# Minibinder mutants against a bacterial putative pre-16S rRNA nuclease

An arginine on a helix, just past a threonine and a serine in a loop, was the landmark of this site on a putative pre-16S rRNA nuclease from bacteria. All structures and outcomes described here were predicted by a model, and none was measured in an experiment.

Target sequence: MRVLGIDYGERRIGVAISDPTGTFATPLPTLTRRRGKRPPMGALQALARDHGAIALIVGLPLAADGTETEWCAEVRRFGDRLGGSLELDVYYVDERMTSARAERVVRSLALPRRKREQKERVDAAAAALILQRWLDAGERRLR

Starting binder, 64 residues: QDLDSPESLKWFLRAAEILLPMFSGKEFEEVAKEIEEYAKEFENEEYRKKVREVVERHRAAQQQ

Predicted complex (target, then binder):
């Protein structure tokens, strides 16, 4: 049973997929948003279908005090739309701990290089960490 | 602000496990060096040793 992890950003969308047993997260190639302003829904739908995902795990970038920002509303609109189109359950994951640690470890590990290819790998790793945290918690695997 | 905790090590190792296979050759060595530099922030020598073990396992995989 595979689940698809998504780190929904303004310009880049990090994606990751679990193995069939739902134990390990593996990064997938990062998607970019074109200036057309719409998220690449078709590409995301294809990824979910091609990997046989049964659920979507979407990172939610809460404010430091735990409240939702305006961007969180956009993330929820995105996740609900994607989940609705795929008829999949969507689980929103608090990114505060994962995002801060992922960003410190991954962004600082992502080298002082500004090469596009390496930056996209870092984004994919961040998405994989978000998904891995959800898998490790074990609480929502059936939904 | 993470102290030397098992949870802090767990997430550091998870990040290394995910990141290292994504690079090869010179890029792998650059990432490995950065990971080991950040591991110095752990005061616990056993923690730093575990990080080195993960890096070495992935380096060996580069040879295969």

Each mutant was made from, and compared with, the best design up to that point, called the parent. The starting design could not be placed on the target with confidence.

## Binder helix 1

L19M performed about the same as the parent in silico and was not kept. It exchanged a branched hydrophobic side chain for a more flexible one, but neither design had a reliable placement from which to read contacts.

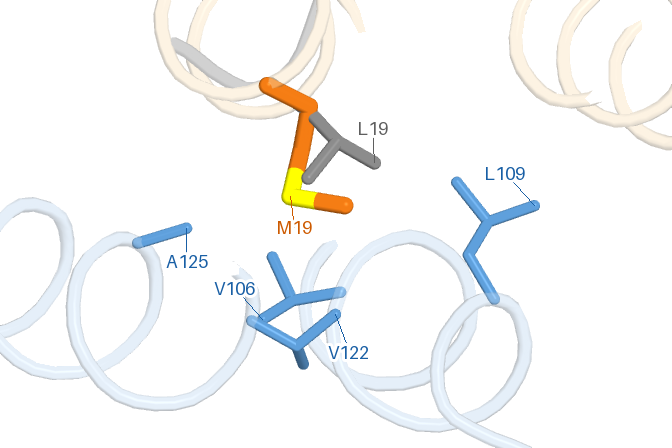
L19M, with the old side chain in gray, the new one in orange, and target V106, L109, V122 and A125 in blue. Dashes in these pictures mark polar contacts in a single prediction; some don't hold up in repeat predictions, and the text doesn't count them.

S8D also made no clear difference and was set aside. A short carboxylate replaced the serine hydroxyl, and the binder's position remained uncertain.

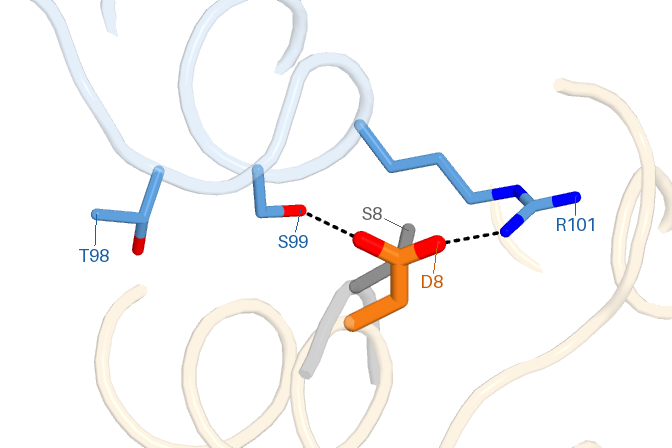
S8D with target T98, S99 and R101.

K10R came out level with the parent, so lysine stayed. The mutation preserved the positive charge and left the placement unresolved.

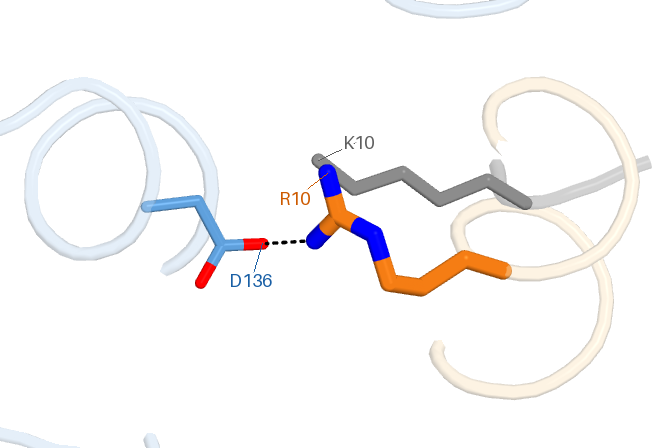
K10R with target D136.

## Binder helix 2

E27A roughly matched the parent and was dropped. The glutamate had no dependable contacts to compare, and the small, uncharged alanine only grazed target Q118.

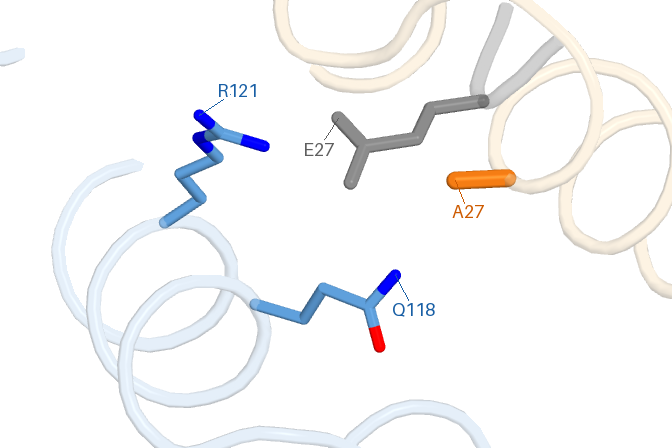
E27A with target Q118 and R121.

With E34M, performance was again essentially unchanged. The methionine lay against target S108 and L109, a reasonable setting for a nonpolar side chain, but this brought no advantage over the poorly placed parent, which was retained.

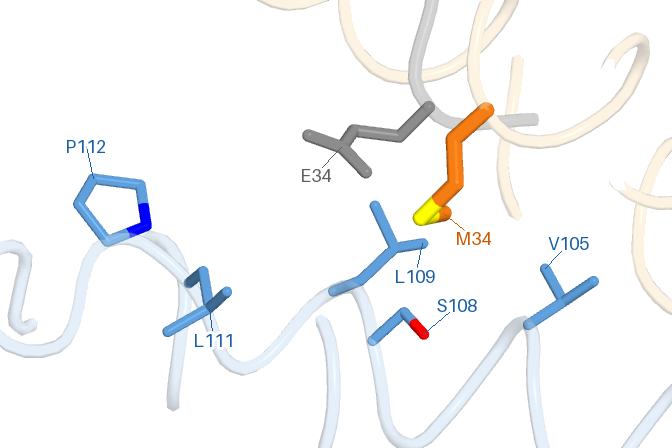
E34M with target V105, S108, L109, L111 and P112.

Y38E outperformed the parent in silico and was carried forward. Where the tyrosine had no settled position, the glutamate formed salt bridges with target R101 and R104 and rested against both arginines and target V105. Matching this basic patch with an acid probably helped define how the binder sat.

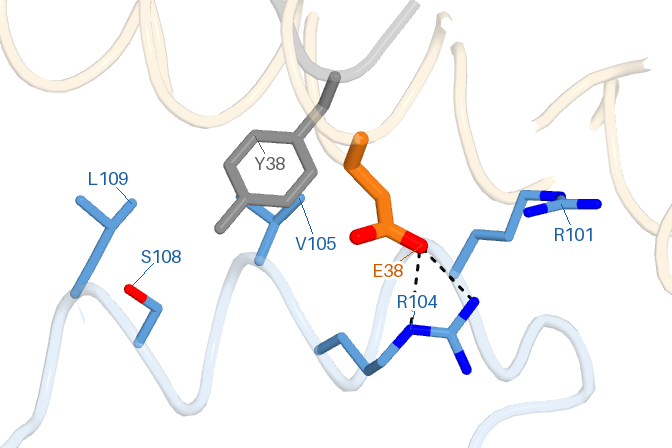
Y38E with target R101, R104 and V105.

E27R underperformed the new parent in silico and was discarded. In that parent, binder E27 formed a salt bridge with target R121, whereas the mutant could not be placed reliably. Reversing the charge plausibly turned attraction into repulsion. The harmless E27A had only removed the charge, and from a design with no established placement to lose.

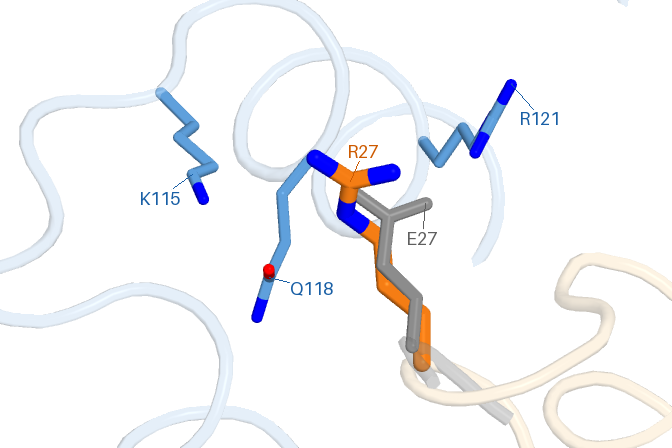
E27R with target K115, Q118 and R121.

## Helix 1 and the binder's N-terminal loop

S8E outperformed the parent by a wide margin in silico, making S8E+Y38E the parent. The serine on helix 1 had made only a backbone hydrogen bond with target S99. The glutamate hydrogen-bonded to S99 and to the backbone of target A100 and R101, while packing against S99 and R101.

Carboxylates suit the exposed backbone amides at the start of a helix, which may explain the gain. The aspartate in S8D may have been too short, but it was tested before Y38E, so length was not the only difference.

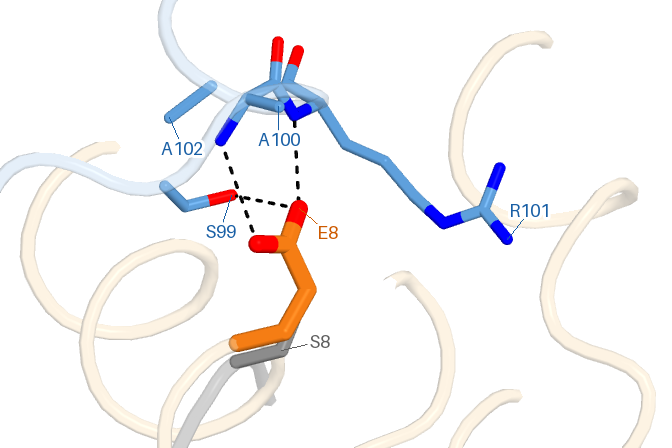
S8E with target S99, A100, R101 and A102.

R14V, further along helix 1, was on a par with the parent and was not adopted. The arginine had lain against target Q132 and paired with target D136, while valine merely brushed target L129 and Q132. Elsewhere, a salt bridge to target R101 passed from binder E38 to E8. The charge pair at position 14 appeared dispensable.

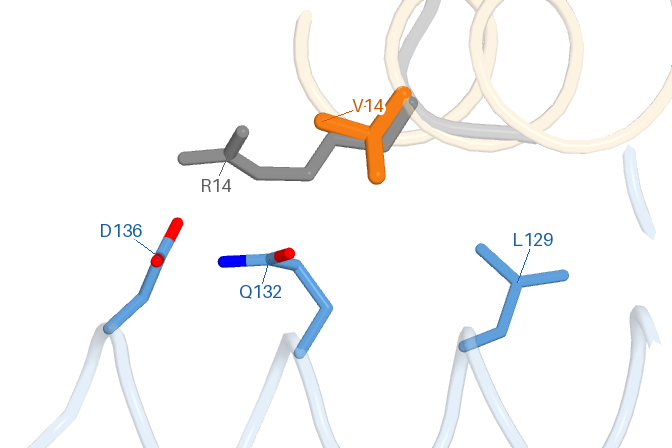
R14V with target L129, Q132 and D136.

In the N-terminal loop, L3P underperformed in silico and was rejected. Proline preserved the backbone hydrogen bond to target R101 but lost the leucine's packing against it. Binder E41 gained contact with that arginine, while E38 lost its salt bridge to it. The leucine may have helped hold R101 among its partners.

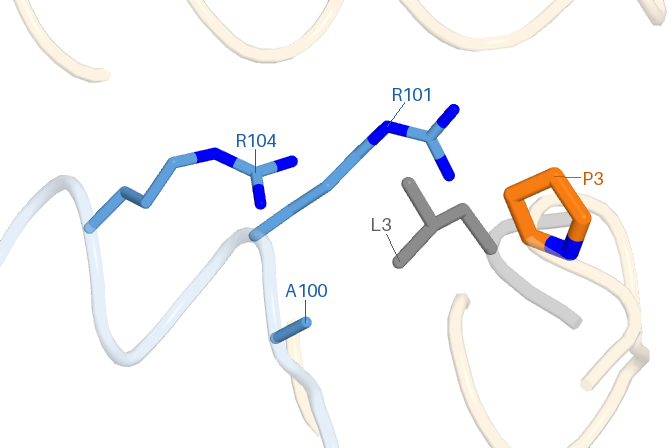
L3P with target A100, R101 and R104.

## Around target R101 and R104

F42K underperformed the parent severely in silico, and phenylalanine was retained. Both side chains at this loop position lay against target R101, but lysine brought a positive charge close to it. Binder L3 lost its backbone hydrogen bond to that arginine, D4 its salt bridge and E8 its packing, consistent with repulsion unsettling the whole cluster.

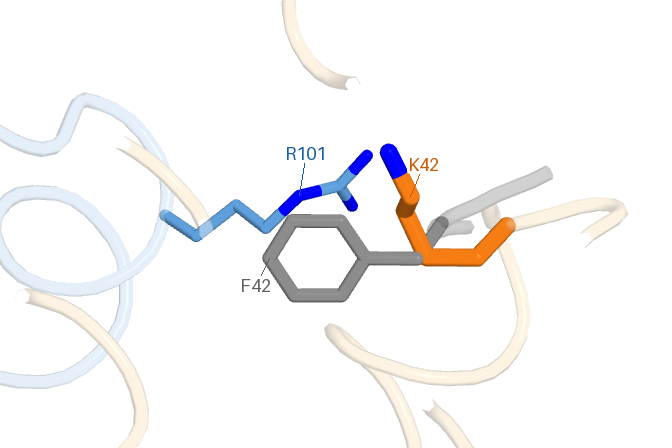
F42K with target R101.

E38D fell far below the parent in silico and was not kept. The aspartate on helix 2 still touched target V105 but lost the glutamate's packing and salt bridges with target R101 and R104. New contacts from binder M22, E27 and E30 to target R121, Q118 and R114, respectively, did not compensate. Since the charge was unchanged, the reach of glutamate's extra methylene seemed to matter.

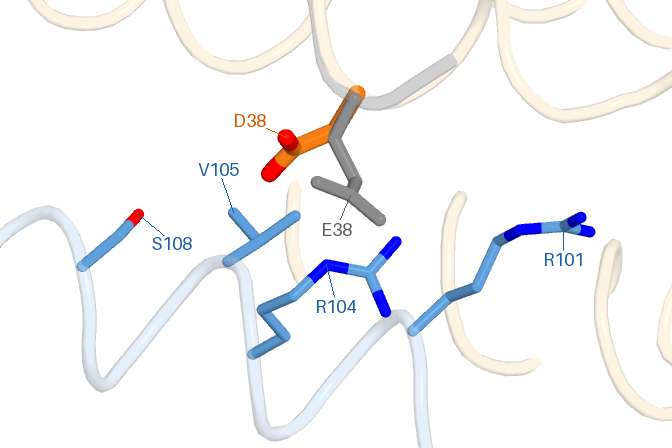
E38D with target R101, R104, V105 and S108.

## The binder's aromatic side chains

W11I heavily underperformed in silico, so tryptophan stayed on helix 1. Its broad ring had spanned target T98, L129, Q132, R133 and D136, whereas isoleucine reached only target T98 and S99. Binder E8 also lost its hydrogen bond to the backbone of target A100, although it gained a salt bridge with R101. A compact hydrophobic residue apparently could not bridge the target's loop and helix.

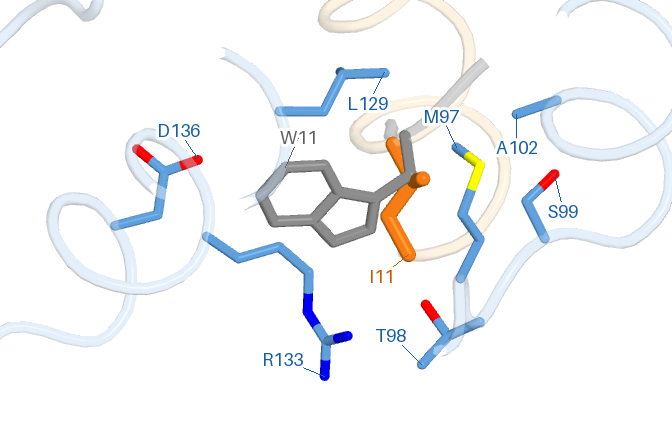
W11I with target T98, S99, L129, R133 and D136.

F23A likewise underperformed by a large margin in silico and was dropped. The loop phenylalanine had leaned on target Q118 and R121, and alanine made no lasting contact. The salt bridge from binder K10 to target D136 also disappeared. An aromatic ring can cover the long side chains of glutamine and arginine, which a methyl group was probably too small to do.

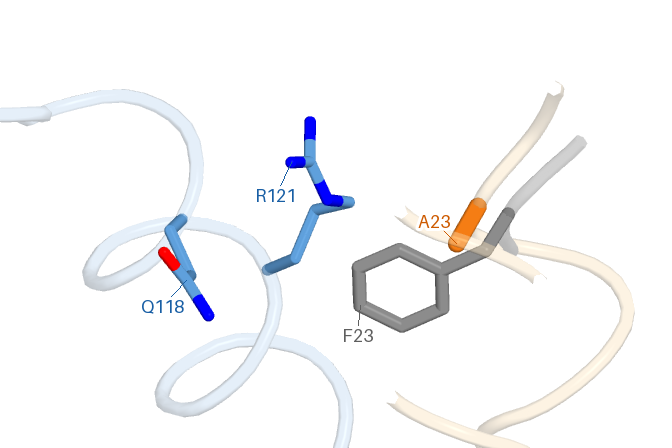
F23A with target Q118 and R121.

## Contacts with target R101, V105 and D136

E41R on helix 2 ran about even with the parent, which stayed in place. Either residue made a backbone hydrogen bond with target R101, and binder E7 picked up contact with target T98. A contact made through the backbone may explain why positive charge was tolerated here, unlike at binder position 42.

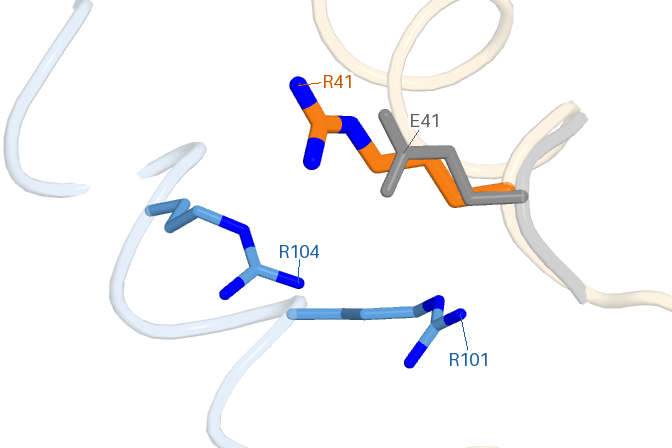
E41R with target R101 and R104.

D4G underperformed sharply in silico and was discarded. The loop aspartate had formed a salt bridge with target R101, which glycine scarcely reached. Binder K10, I18 and E34 also lost contacts with target D136, P27 and L109, respectively, and new salt bridges from binder E8 and E30 did not offset the losses. Both the missing charge and a looser loop could have contributed.

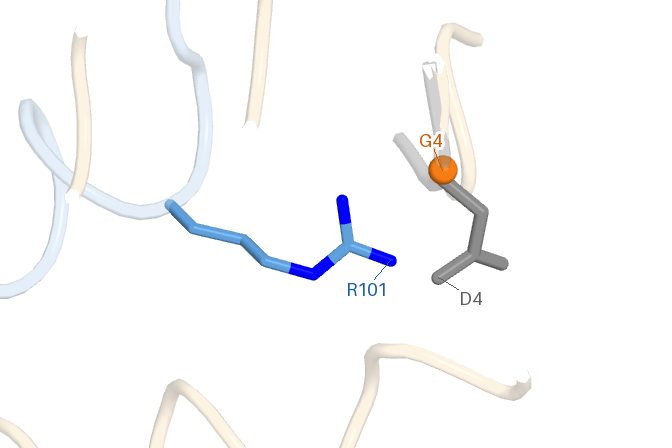
D4G with target R101.

K10R, repeated on the S8E+Y38E parent, greatly underperformed it in silico and was rejected. Lysine and arginine both paired with target D136 from helix 1, and the only contact lost was between binder I18 and target P27. The contacts did not explain so large a drop. The earlier neutral result may have reflected a parent with no defined interface to disturb.

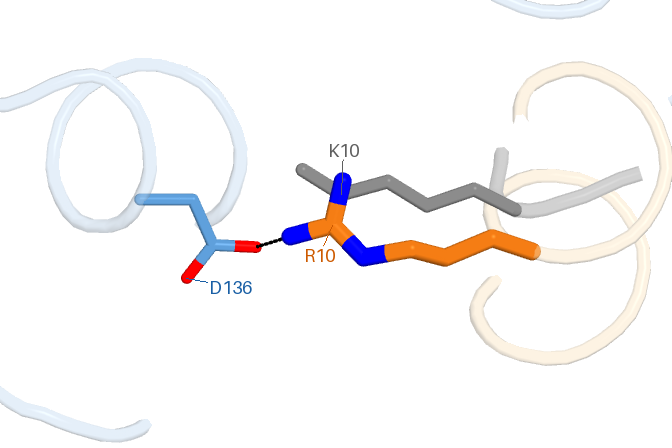
K10R with target D136.

F12L outperformed the parent in silico and was kept. The phenylalanine on helix 1 had packed against target R101, A102 and V105, while leucine only skimmed these and target S99. Meanwhile, binder I35 gained packing against target V105, E38 a backbone hydrogen bond with target R101, and E30 a salt bridge with target R114. The smaller side chain may have let helix 2 settle closer.

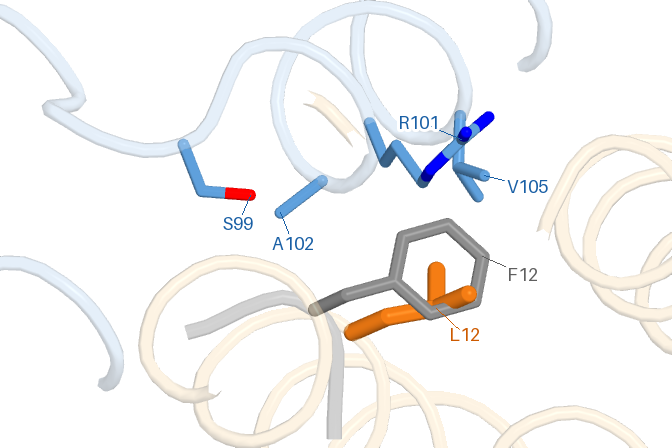
F12L with target S99, R101, A102 and V105.

## The whole interface

The best design was S8E+F12L+Y38E. It far outperformed the starting design in silico, and its interface was predicted with confidence.

Final sequence: QDLDSPEELKWLLRAAEILLPMFSGKEFEEVAKEIEEEAKEFENEEYRKKVREVVERHRAAQQQ

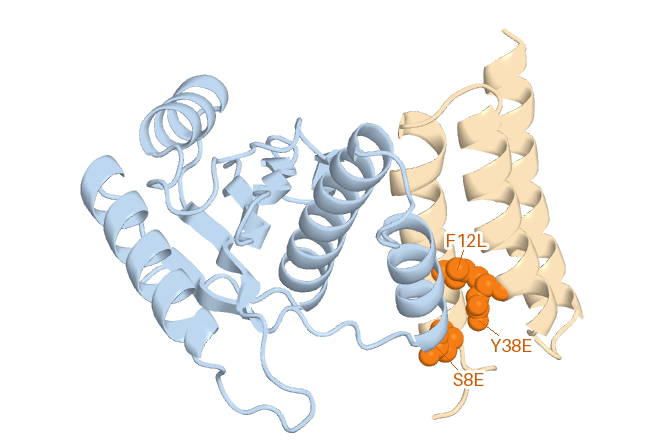
The final complex, with the target in pale blue, the binder in pale orange and the side chains of S8E+F12L+Y38E as orange spheres.

The predictions favored a binder that surrounded target R101 with acids and nonpolar side chains. Glutamate at binder position 38 reached target R101 and R104, and glutamate at 8 engaged target S99 and the adjoining backbone, with support from binder L3, D4 and F42. Large aromatics were preferred at 11 and 23, leucine over phenylalanine at 12, and lysine over arginine at 10. Binder A15, I18, L19, M22, V31 and I35 covered a hydrophobic surface that included target V105, L109, A125 and L129, although most of these binder positions went untested. Binder E27, E30 and E34 supplied acids opposite target R121 and R114.

The predictions disfavored positive charge at binder positions 27 and 42, a shorter acid at 38, smaller side chains at 11 and 23, proline at 3 and glycine at 4.